# A nanobody against a helix and loop of a TfoX domain

The surface this nanobody covers is a short helix with exposed glutamates, the proline-containing loop that follows it, and a tryptophan on a neighboring helix. It belongs to a TfoX N-terminal domain-containing protein from Chloroflexota.

Target sequence: MAYNQTLAERVHTILKDEGVVEKKMFGGVDYLLNGNMACGVHGENLIVRVGEERYEEILTHPLAKPFDLTGKPMTGWVEILPTGTSRDVDLAGWVRTGIAYARSLPSKK

Starting nanobody (VHH): QLQLVESGGGLVQAGGSMRLSCAASRNIGSYFVGWHRQAPGKQRELVAKIHKDRIDYADSVKGRFTISRDNTKNTVYLQMNSLKVEDTAVYYCAALPNNMTRGYWGQGTQVTVSS

Computed backbone of the complex, before any changes:
Amino acid sequence: MAYNQTLAERVHTILKDEGVVEKKMFGGVDYLLNGNMACGVHGENLIVRVGEERYEEILTHPLAKPFDLTGKPMTGWVEILPTGTSRDVDLAGWVRTGIAYARSLPSKK
Amino acid sequence: QLQLVESGGGLVQAGGSMRLSCAASRNIGSYFVGWHRQAPGKQRELVAKIHKDRIDYADSVKGRFTISRDNTKNTVYLQMNSLKVEDTAVYYCAALPNNMTRGYWGQGTQVTVSS
Repeated sequence: MAYNQTLAERVHTILKDEGVVEKKMFGGVDYLLNGNMACGVHGENLIVRVGEERYEEILTHPLAKPFDLTGKPMTGWVEILPTGTSRDVDLAGWVRTGIAYARSLPSKK
Repeated sequence: QLQLVESGGGLVQAGGSMRLSCAASRNIGSYFVGWHRQAPGKQRELVAKIHKDRIDYADSVKGRFTISRDNTKNTVYLQMNSLKVEDTAVYYCAALPNNMTRGYWGQGTQVTVSS
């Protein structure tokens, strides 16, 4: 099982009217707005693109940690631990944070 | 609008101790609060963070630094013991409200550890 499908269904519900494209793949599911990834579900964790400007302040949150694909943190991307998404209000807050950043970016074709 | 003011920095010999304070202009008891530092030519890094009874430290400072707070004074502290030259940096206090709308940063206080 490559990712938490229940968490992904909850994220889908939050995003259903936002104009996102869902991209399912082997290791998870990504949610893109105008071609820019806003968030995704990989394994048990939510991945959120917060951007470089807010990155350091958001890491002050105890349940946010750097997102790491290759052994090095990706500046502007955070991974939210499962307890940080257990309440619907907290999950929605993180998802909306990712959507807000993605909306600020130029569209990709 | 929240203001944060760091104090307590200065020059200290390696092996010494120093206590930093972050005074807030209003109650921040519900905020996520952290100490970050930036050494010359380096990226700013998280050092310690506190929210209610949850505390976390960077690996490089575990066992040497202690974060604490006094909500009656709207102040968060960083006690730094067994200081090393590599702890030399500007130390910043950051506070993030529960709704995470924006972070607030102090101006920073210089800590210089000499051998």

All structures and binding outcomes here are computed, not measured. Residues are numbered sequentially along each chain, not by an antibody scheme. Each variant is compared with the parent sequence, meaning the best design so far.

## CDR3 and CDR1 along the target helix

Binder G103, in CDR3, makes a backbone hydrogen bond to target E57. Is the nanobody a worse binder after G103S? Yes, it is predicted to bind worse, and no reliable binding pose emerges. This position may have little room for a side chain.

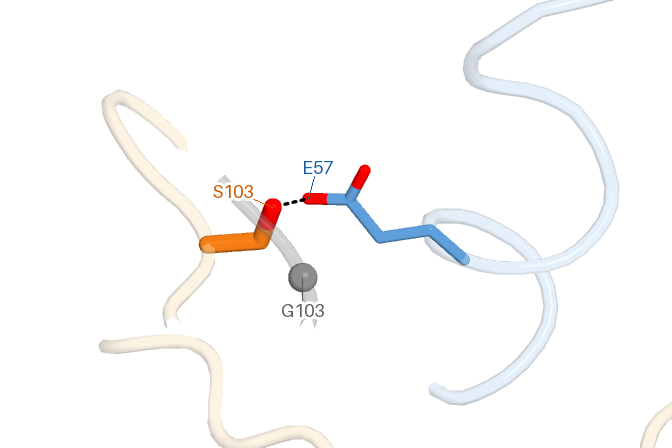
G103S beside target E57, with the old side chain gray, the new one orange and target residues blue. The close-ups each come from a single predicted structure, whose polar contacts are dashed; the description keeps to bonds found in a majority of the models.

Does F32D improve complementarity where the CDR1 phenylalanine rests on target T60, H61 and P62? No, predicted binding worsens, and the nanobody cannot be placed with confidence. A small, charged aspartate probably cannot replace the ring's broad packing surface.

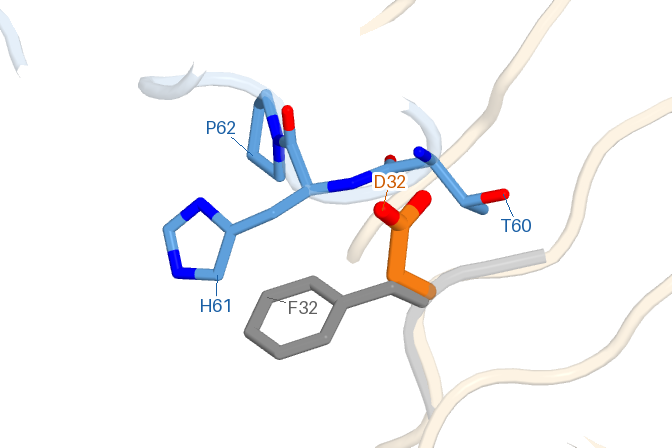
F32D laid onto the parent's pose, with target T60, H61 and P62.

Binder L96, in CDR3, grazes target R54, E57, I58 and H61. Should L96W go into affinity maturation? No; it is expected to undermine binding. The pose becomes uncertain, perhaps because tryptophan crowds the helix.

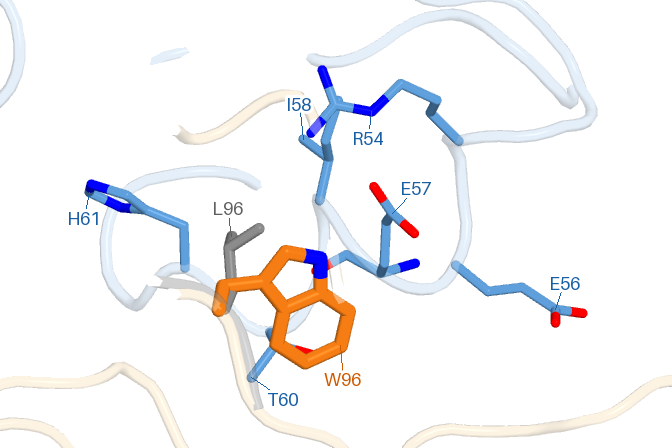
L96W laid onto the parent's pose, near target R54, E57, I58 and H61.

Binder R102 lightly touches target R54 and E57. Does the R102S variant bind less or more avidly than the parent sequence? Less avidly, by prediction, and without a convincing pose. Serine may forfeit a useful attraction to the acidic helix.

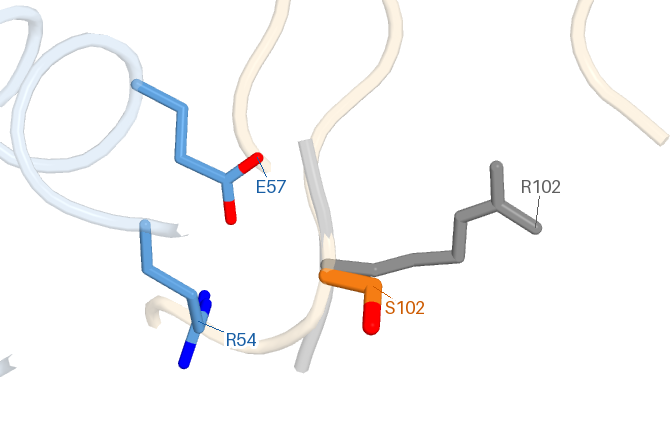
R102S laid onto the parent's pose, with target R54 and E57.

Is binding preserved when T101V replaces a threonine that only brushes target R54? No, predicted binding is reduced, and the placement is unreliable. Valine is nearly the same size, which suggests that the hydroxyl matters, possibly to the loop's shape.

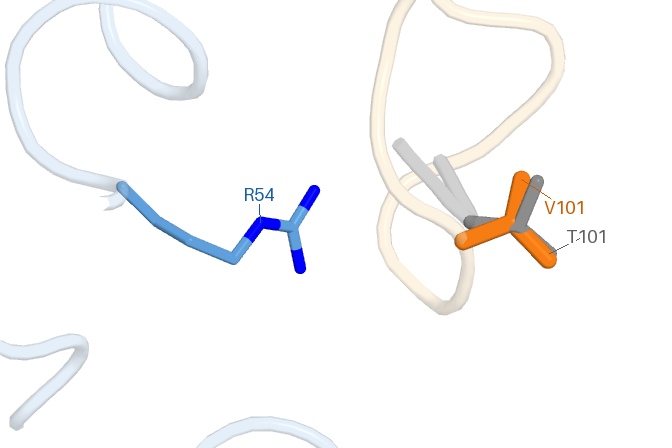
T101V beside target R54.

Binder M100 lies against target H61 and W94, and its backbone hydrogen-bonds to target R54. Does M100N make a worse binder? Yes, the model has it binding worse, with no dependable pose. A polar amide is probably a poor partner for these rings.

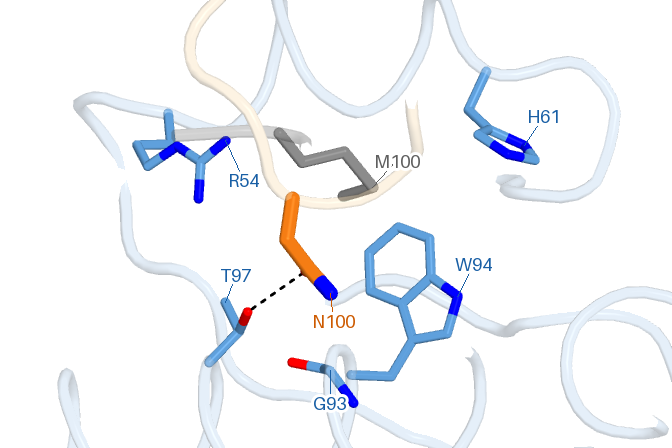
M100N with target R54, H61, G93, W94 and T97.

Does G103Y improve the fit where the glycine backbone bonds to target E57? No, computed binding worsens, and the docking is uncertain. A large ring could push the CDR3 backbone away from the helix.

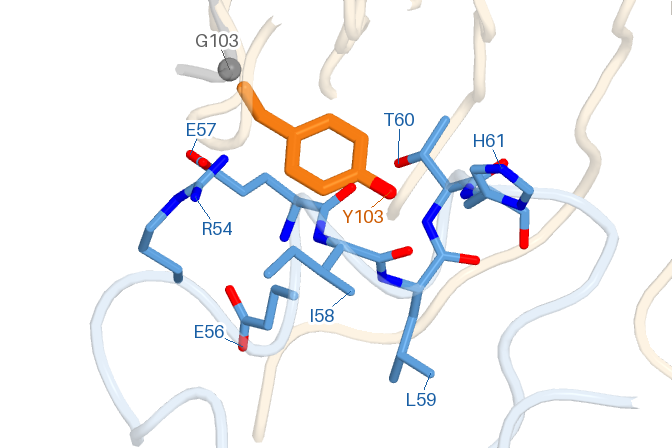
G103Y laid onto the parent's pose, with target R54 and E56 through H61.

## CDR3 beside target R54, E57 and W94

Should R102K, at the arginine that skims target R54 and E57, go into affinity maturation? It is optional; predicted binding is about the same, and the parent sequence keeps arginine. Lysine makes the same light contacts. Set beside the serine variant, this suggests that a long, positive side chain is what counts.

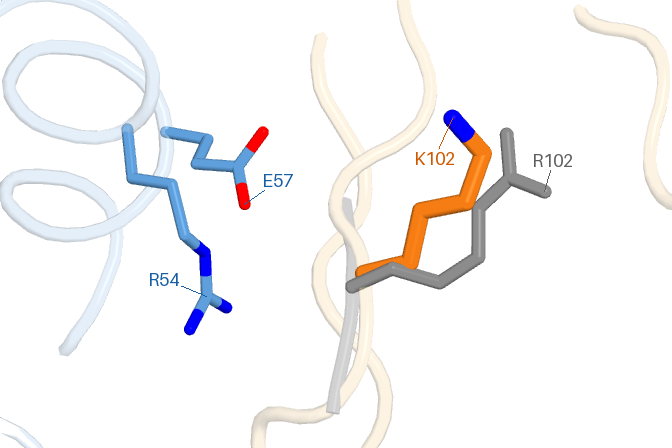
R102K with target R54 and E57.

Is binding preserved with T101W, where threonine has only a glancing contact with target R54? No, it is reduced in the prediction, which finds no trustworthy pose. The bulky indole may disturb the loop.

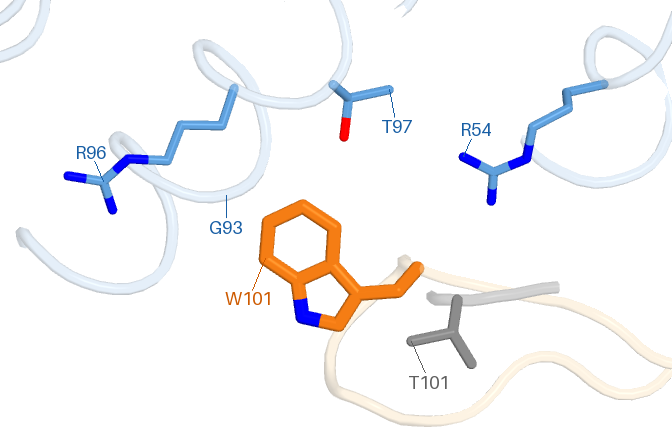
T101W with target R54, G93, R96 and T97.

M100A trims the methionine resting on target H61 and W94 to a methyl group. Does binding hold up? No, it is predicted to fall, leaving the pose in doubt. Alanine is nonpolar but probably too short to reach the target tryptophan.

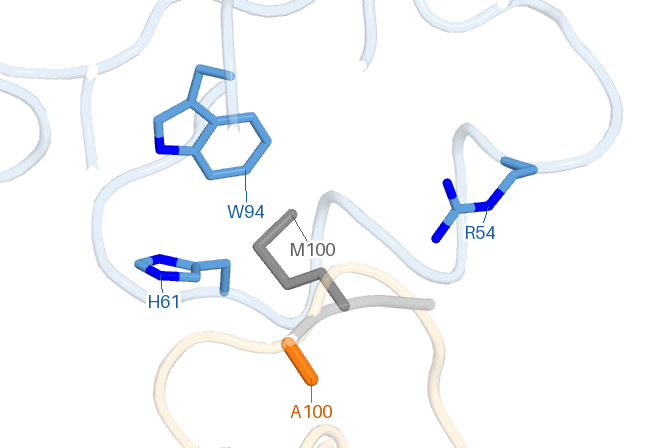
M100A with target R54, H61 and W94.

Is the nanobody a worse binder after T101Y replaces the threonine at the edge of target R54? Yes, it is expected to bind worse, and no clear pose is found. Tyrosine has a hydroxyl, but presumably holds it too far out to stand in for threonine's.

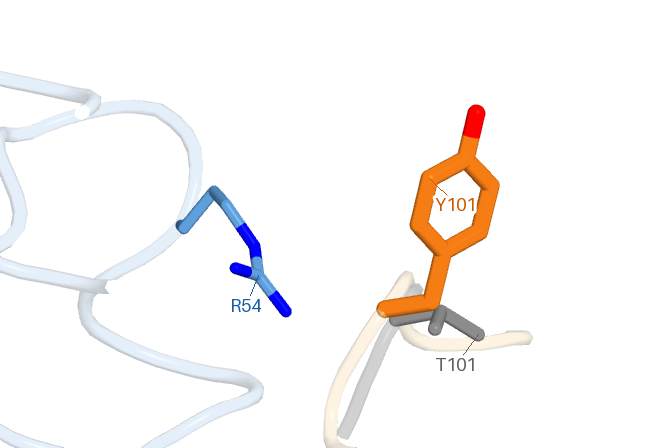
T101Y beside target R54.

## The stretch from target E57 to P62

Does G103V improve complementarity at the backbone hydrogen bond to target E57? No, modelled binding worsens, without a reliable placement. Valine branches close to the backbone and may forbid a conformation that glycine adopts easily.

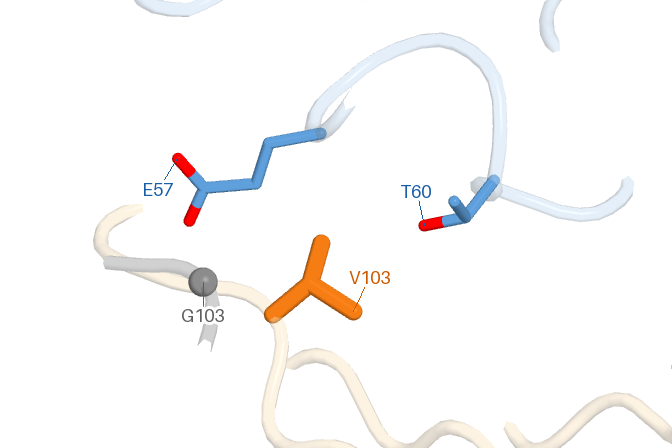
G103V with target E57 and T60.

Should F32L be taken forward, replacing the ring that covers target T60, H61 and P62? No; it is predicted to weaken binding, and the complex is poorly defined. Hydrophobicity alone seems insufficient here, so the flat ring may matter.

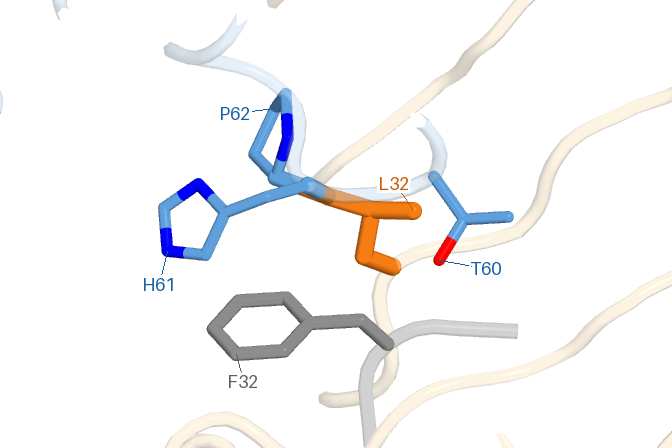
F32L with target T60, H61 and P62.

G103H puts an imidazole on the residue whose backbone bonds to target E57. Does this variant bind less or more avidly? Less avidly, in the model, with no settled pose. Serine, tyrosine, valine and histidine all rank below glycine, suggesting that any side chain is a burden here.

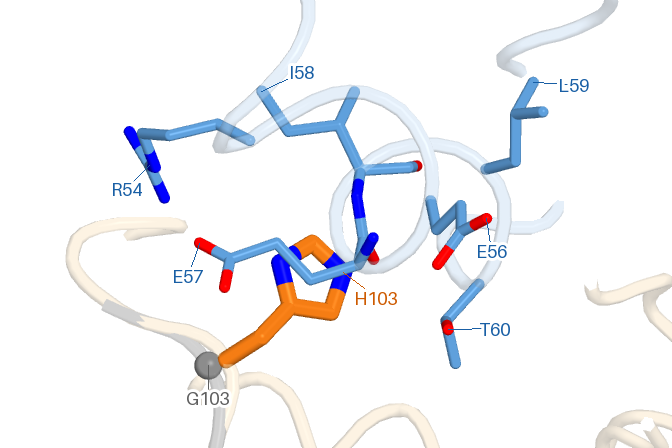
G103H laid onto the parent's pose, with target R54 and E56 through T60.

## CDR2 and target P62

The binder has its own R54, in CDR2, which leans on target P62. Is binding preserved in the R54E variant? No, predicted binding drops, and the pose is uncertain. Glutamate both shortens the side chain and reverses its charge, and either change could be responsible.

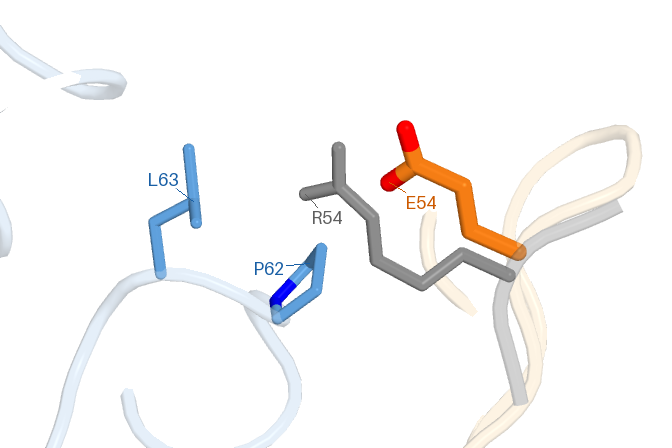
Binder mutation R54E with target P62 and L63.

Binder H51 also sits against target P62. Is the nanobody a worse binder after H51Y? No, it is predicted to bind far better, and this variant becomes the parent sequence. Tyrosine keeps the proline contact. Elsewhere, binder M100 gains packing against target I58, while framework R44 loses its salt bridge to target E56. Electron-rich aromatic rings pair well with proline, so tyrosine may offer a better face than histidine, though the contacts alone do not explain so large a gain.

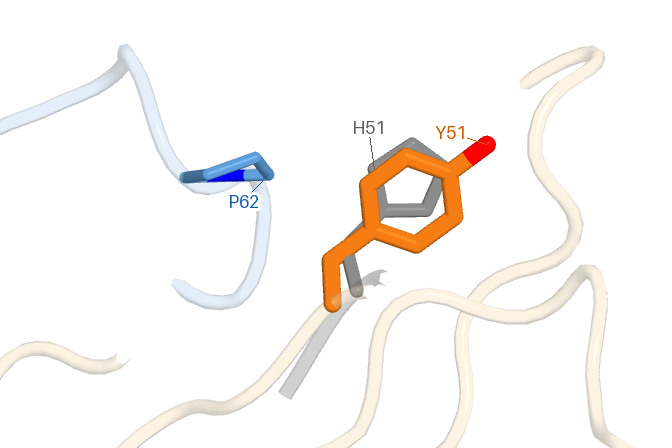
H51Y beside target P62.

## CDR1 and target T60

Binder V33 just reaches target T60. Does V33M improve complementarity? Yes, predicted binding improves, and V33M joins H51Y in the parent sequence. Methionine itself still makes only slight contact with target T60. However, framework H36 now hydrogen-bonds to target E56 as well as packing against it, and binder L96 settles against target H61. The benefit is probably indirect, through the seating of nearby residues.

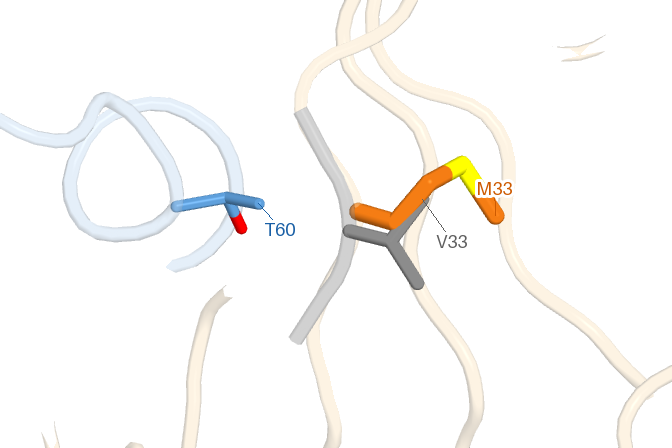
V33M beside target T60.

Should F32M go into affinity maturation, exchanging the ring on target T60, H61 and P62 for a flexible chain? No; it is expected to undermine binding, so phenylalanine stays. Methionine holds on to target H61 and P62 but not T60. Binder R54 gains packing against target L63, while binder H36 loses both its hydrogen bond and its packing with target E56. As the aspartate and leucine variants also suggest, the ring seems best at spanning this patch.

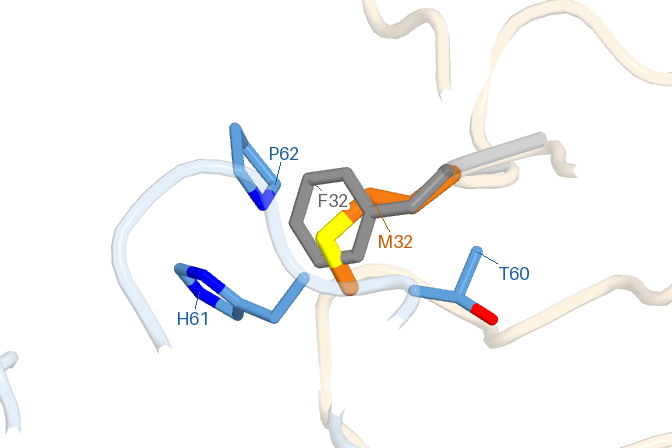
F32M with target T60, H61 and P62.

## CDR3 between the target helices

In the parent sequence, binder M100 contacts target I58, H61 and W94, with a backbone hydrogen bond to target R54. Does the M100I variant bind less or more avidly? More avidly, by prediction, and the mutation is kept. Isoleucine retains the hydrogen bond and the packing against target W94, but no longer presses on target I58 or H61. Framework L46 gains a backbone hydrogen bond to target E56. Unlike asparagine or alanine, isoleucine preserves nonpolar bulk, and its stiffer shape may seat the loop better than methionine does.

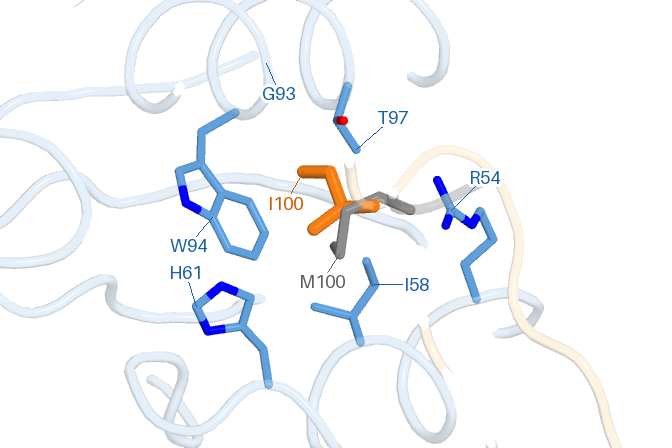
M100I with target R54, I58, H61, G93, W94 and T97.

## The whole interface

The best design carries V33M+H51Y+M100I. It is predicted to bind far better than the starting nanobody, and its interface is modelled with confidence.

Final sequence: QLQLVESGGGLVQAGGSMRLSCAASRNIGSYFMGWHRQAPGKQRELVAKIYKDRIDYADSVKGRFTISRDNTKNTVYLQMNSLKVEDTAVYYCAALPNNITRGYWGQGTQVTVSS

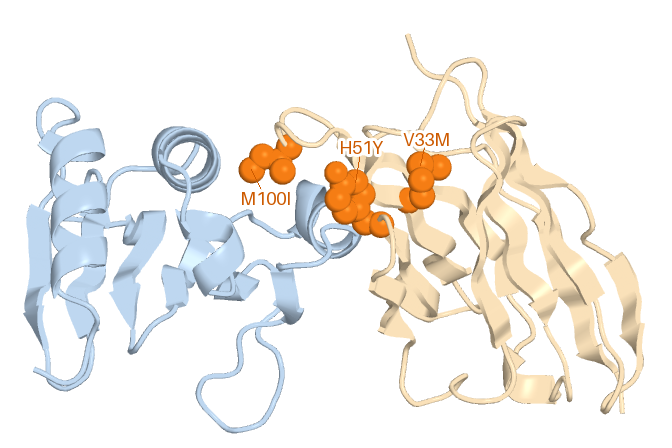
The final complex, with the target pale blue, the binder pale orange and side chains that differ from the start as orange spheres.

The predictions favor a binder that surrounds target P62 with phenylalanine at 32, tyrosine at 51 and arginine at 54. Binder K49 adds hydrogen bonds to the backbone of target L59, H61 and A64, while framework H36, L46 and W105 engage target E56, though none of these binder positions is varied here.

Along the helix, the predictions favor methionine at binder position 33, leucine over tryptophan at 96, and glycine at 103 for the backbone bond to target E57. Position 100 does best with a sizable nonpolar side chain against target W94, isoleucine ahead of methionine. Even lightly touching positions have preferences: threonine at 101, and arginine or lysine at 102.

On the same computed evidence, avoid removing the ring at binder position 32, placing glutamate at 54, making 100 small or polar, making 101 bulky or nonpolar, shortening 102 to serine, or adding a side chain at 103.